A leucine near the end of a helix, offering a binder both its side chain and its backbone, marked the site addressed by this nanobody. The target was an anti-sigma factor antagonist from Planctomycetota, or possibly one domain of it.

Target sequence: MKIETQQVGTVEVFKPIGTLVEDDATTFAQKLKRRLSSSSARVVLDLHEVPYVDSTAIEALLDAAEQMEQRTSRLRLVSVAPTVREVLELTGLSKRMQFFEQVQDAVRSFL

Starting nanobody: QVQLQESGGGLVQPGGSLRLSCAASGTGFHNIFMGWYRQAPGKERELVASIFGNRLANYAESVEGRFTISRDNVKNTLYLQMNSLKPEDTAMYYCRDILRGSWGQGTQVTVSS

Numbering runs sequentially along each chain and follows no antibody scheme. All structures and binding effects here, however plausible, were computed and not measured.

That leucine, target L90, lay beside T91, with a second helix presenting S55, I58, L62 and the acidic E59, D63 and E66. The nanobody met this surface mainly through CDR2, along with CDR1 and framework L47. Each variant was built on, and compared with, the incumbent, the best design up to that point.

## Variant 1: I32P

I32P, in CDR1, was predicted to be beneficial and became the incumbent. Proline rested against target S55 just as isoleucine had, so the contacts did not explain the gain. Its ring may have stiffened the loop in a useful shape.

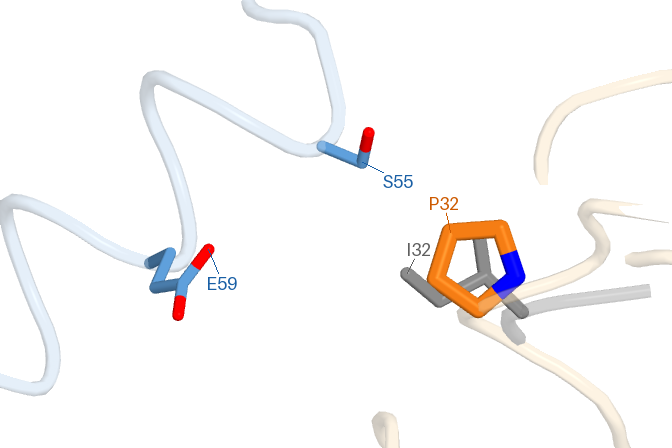
I32P near target S55 and E59, with the old side chain gray, the new one orange and target residues blue, as in all close-ups. The close-ups each come from a single predicted structure, whose polar contacts are dashed; a bond that most other predictions lack is treated as absent in the text.

## Variant 2: F33L

F33L was predicted to boost binding and was kept. This CDR1 phenylalanine had touched target L90 and T91. Leucine retained only T91, but the binder's CDR3 residue L99 now reached target V87. The smaller side chain may have let the surrounding surfaces settle together.

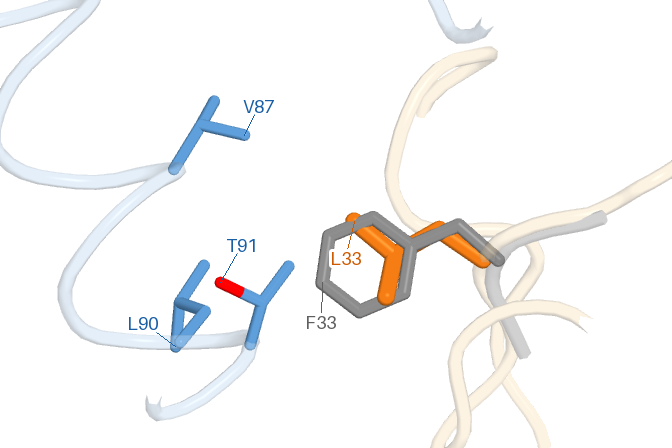
F33L with target V87, L90 and T91.

## Variant 3: L33Y

L33Y was much less likely to bind, by the model, and was discarded. Where leucine had packed on target T91, tyrosine gave no reliable complex. Since phenylalanine had been accommodated, the added hydroxyl was the likely difficulty, through its length or polarity.

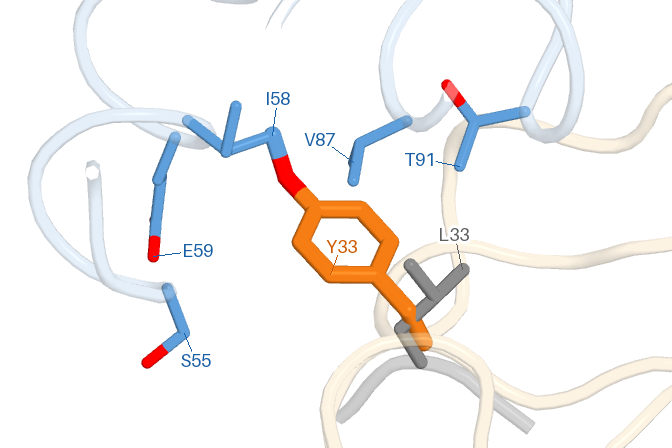
L33Y with target S55, I58, E59, V87 and T91.

## Variant 4: N58Q

N58Q, in CDR2, was predicted to destabilize the complex severely, so asparagine stayed. Glutamine preserved the hydrogen bonds to the backbone of target E89 and L90 and the packing on T91 and G92, but lost the hydrogen bond to K95.

Elsewhere, binder F52 gained target T91, while binder L47, R55 and L99 lost touch with target L90, E59 and S55, respectively. One extra methylene apparently shifted the whole fit.

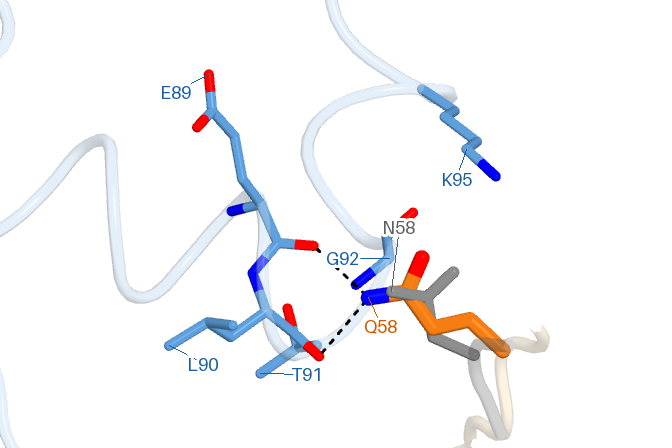
N58Q with target E89, L90, T91, G92 and K95.

## Variant 5: L33D

L33D was predicted to be strongly deleterious and was dropped. Leucine's contact with target T91 gave way to an uncertain binding mode. A carboxylate is costly to strip of water, and this largely nonpolar patch probably offered little compensation.

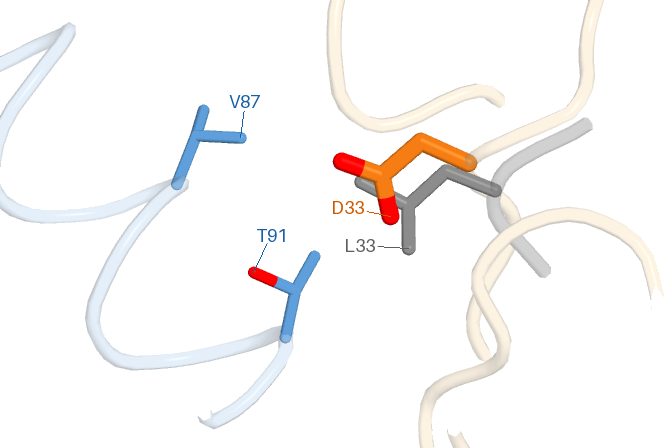
L33D with target V87 and T91.

## Variant 6: R55Y

The R55Y variant was expected to be a far weaker binder and was set aside. In the incumbent, this CDR2 arginine lay across target L62 and formed salt bridges with E59, D63 and E66. With tyrosine, the model could not place the nanobody convincingly, presumably because a neutral ring could not satisfy that acidic cluster.

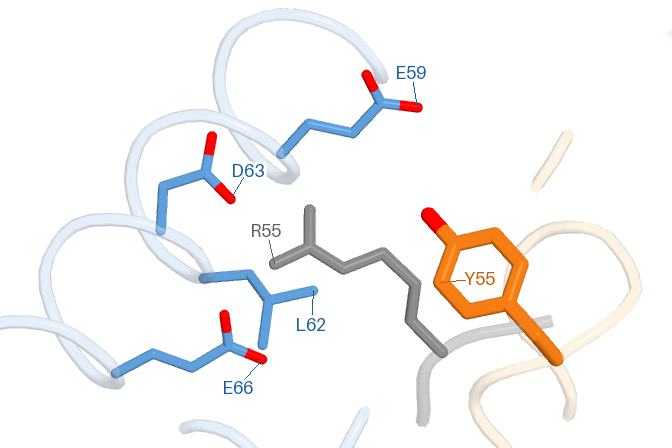
R55Y with target E59, L62, D63 and E66.

## Variant 7: G53R

G53R was predicted to stabilize the complex and joined the incumbent. The CDR2 glycine had made no persistent contact, whereas arginine packed against target E59 and formed a salt bridge with it. Reaching this glutamate seemed to outweigh the loss of contact between binder L99 and target S55.

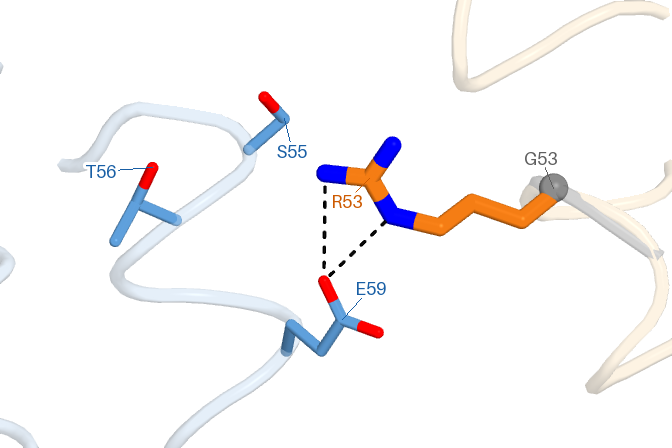
G53R with target S55, T56 and E59.

## Variant 8: L33W

L33W was predicted to diminish binding sharply, and leucine was retained. Tryptophan extended the packing from target T91 to V87 and L90, yet binder F52 lost its contact with target L62. The bulky indole may have won its own contacts by propping the neighboring surfaces apart.

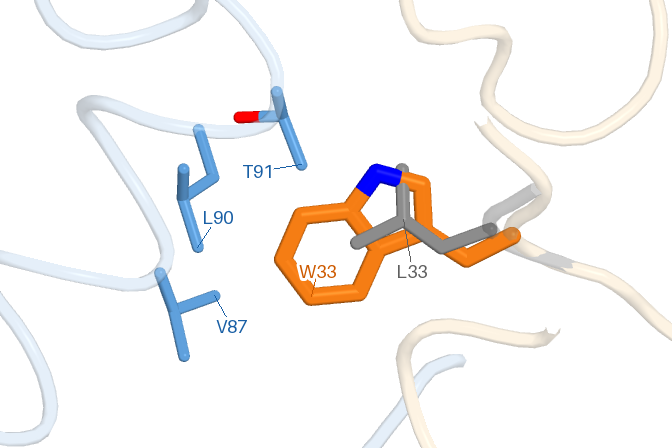
L33W with target V87, L90 and T91.

## Variant 9: F52R

With F52R, the nanobody was far less likely to bind, by the model, and the incumbent stood. The CDR2 phenylalanine had covered target S55, I58, E59 and L62, while arginine yielded no dependable arrangement. Despite the nearby glutamate, a charge probably suited the hydrophobic I58 and L62 poorly.

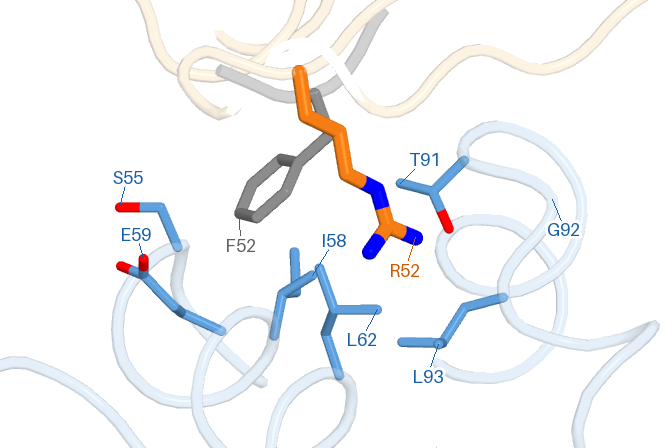
F52R laid onto the earlier design's pose, with target S55, I58, E59, L62, T91, G92 and L93.

## Variant 10: F52L

F52L was predicted to be deleterious and was not adopted. Leucine only grazed target I58, E59 and L62, where phenylalanine had packed, and it did not reach S55. Binder L99 regained target S55, but that apparently could not replace the broad face of the ring.

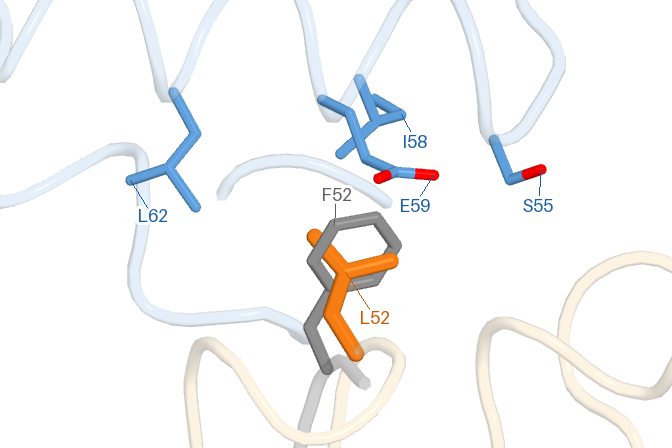
F52L with target S55, I58, E59 and L62.

## Variant 11: H30R

H30R was predicted to be neutral, leaving histidine in place. Neither side chain at this CDR1 position engaged the target consistently, so the added positive charge presumably had no partner to exploit.

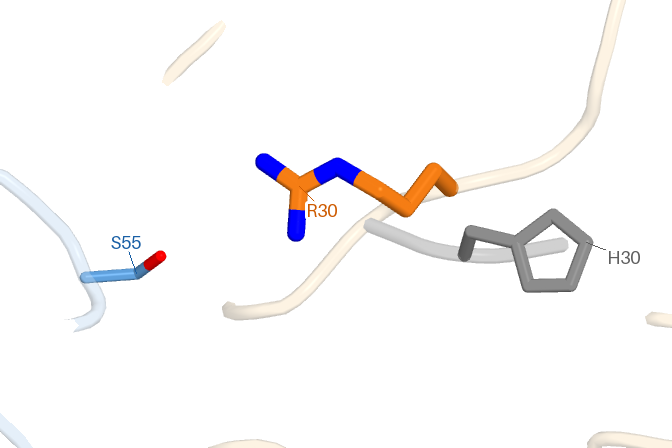
H30R with target S55.

## Variant 12: N31P

N31P was expected to give a stronger binder and was carried forward. Neither asparagine nor proline made lasting contact with the target, so no direct interaction accounted for the result. A second proline beside binder P32 may have further restrained CDR1, reducing the cost of ordering the loop.

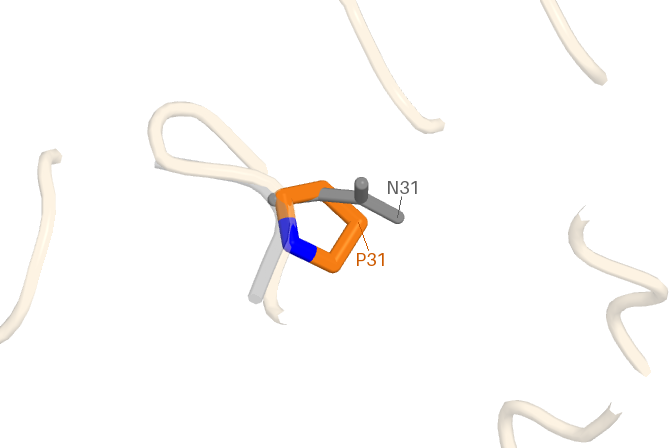
N31P, with no target residue close enough to be drawn.

## Variant 13: L56K

L56K was predicted to destabilize the complex greatly and was rejected. This CDR2 leucine had nestled among target L62, T91 and L93, and lysine left the docking unresolved. Burying a charge there was probably unfavorable, perhaps more so with target R96 nearby.

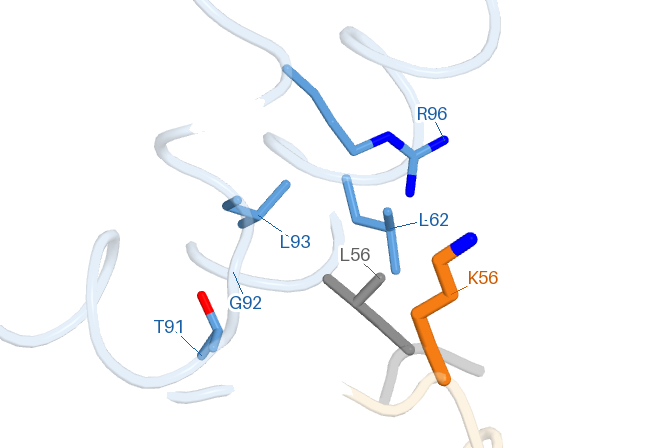
L56K laid onto the earlier design's pose, with target L62, T91, G92, L93 and R96.

## Variant 14: F52L

F52L, now on the background containing P31, was again predicted to diminish binding and was not kept. Leucine once more merely brushed target I58, E59 and L62. Binder R53 also lost a hydrogen bond that it made to target S55 in this incumbent, suggesting that the ring helped position its neighbor.

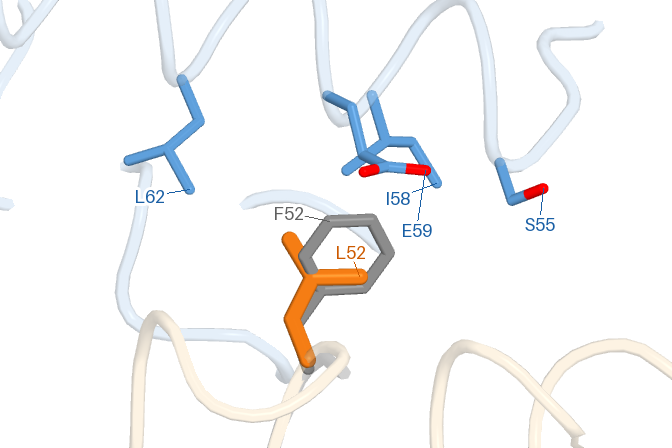
F52L with target S55, I58, E59 and L62.

## Variant 15: R53Y

R53Y was predicted to leave binding about the same, and arginine remained. Tyrosine gave up the salt bridge to target E59 and the hydrogen bond to S55, but still packed on E59. Covering that glutamate may therefore have mattered more than pairing with its charge.

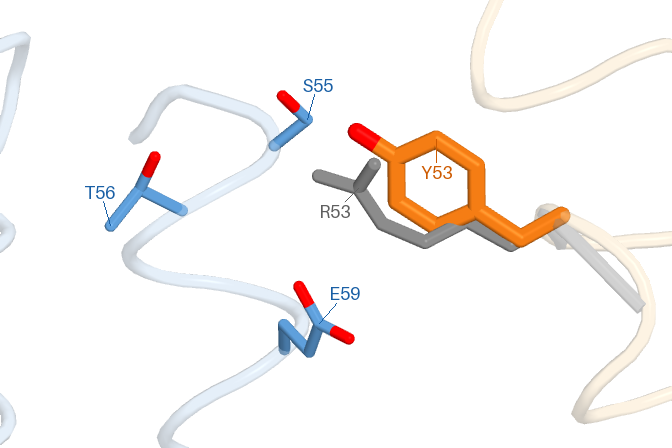
R53Y with target S55, T56 and E59.

## Variant 16: F52Y

F52Y was predicted to be highly deleterious and went no further. Phenylalanine's packing on target S55, I58, E59 and L62 was replaced by no trustworthy binding geometry. The two side chains differ only by a hydroxyl, which likely found neither room nor a hydrogen-bonding partner.

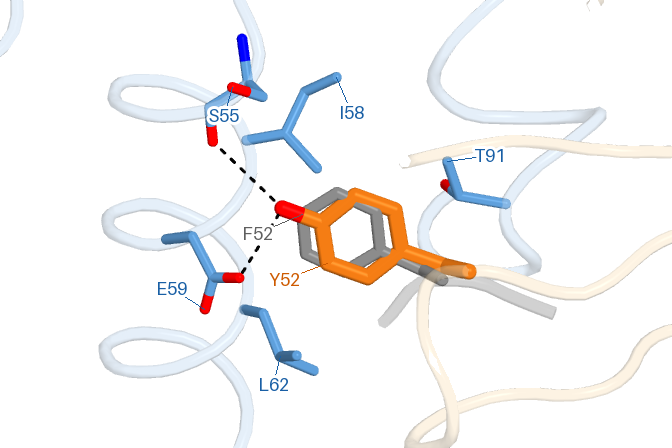
F52Y with target S55, I58, E59, L62 and T91.

## Variant 17: F52V

The F52V variant was expected to be a weaker binder and did not displace the incumbent. Valine touched target T91 instead of the helix from S55 to L62. Binder L99 picked up target D54, but binder R53 lost its hydrogen bond to S55 and binder L56 lost T91. Like leucine, valine seemed too small to span the site.

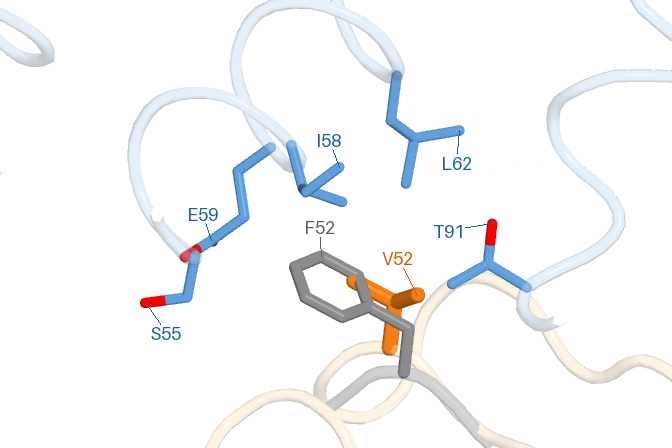
F52V with target S55, I58, E59, L62 and T91.

## What the target wants

The best design carried N31P+I32P+F33L+G53R. It was predicted to bind far better than the starting nanobody, with a confidently modelled interface.

Final sequence: QVQLQESGGGLVQPGGSLRLSCAASGTGFHPPLMGWYRQAPGKERELVASIFRNRLANYAESVEGRFTISRDNVKNTLYLQMNSLKPEDTAMYYCRDILRGSWGQGTQVTVSS

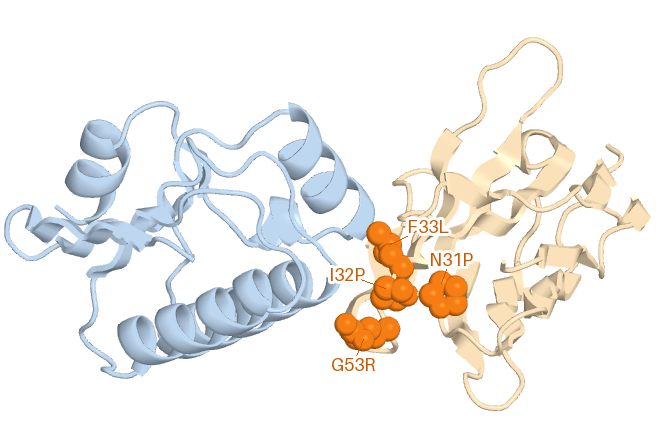
The final complex, with the target pale blue, the binder pale orange and side chains that differ from the start as orange spheres.

The predictions favored a closely fitted hydrophobic core on the binder: phenylalanine at 52 against target I58 and L62, leucine at 56 against L62, T91 and L93, and a compact leucine at 33 against T91. Binder L47 and L99 flanked this core on target L90 and V87, though neither was varied.

Around the core, the model preferred arginine at binder position 55 for target E59, D63 and E66, and a large side chain at 53 to cover E59, whether arginine or tyrosine. Asparagine at 58 had the length to bond with the backbone of target E89 and L90 and with K95, while the untested binder S50 also bonded to the L90 backbone. Prolines at 31 and 32 were favored, possibly for loop rigidity.

The predictions argued against charge at binder positions 33, 52 and 56, tyrosine at 33, 52 and 55, tryptophan at 33, smaller aliphatic side chains at 52, and a longer amide at 58.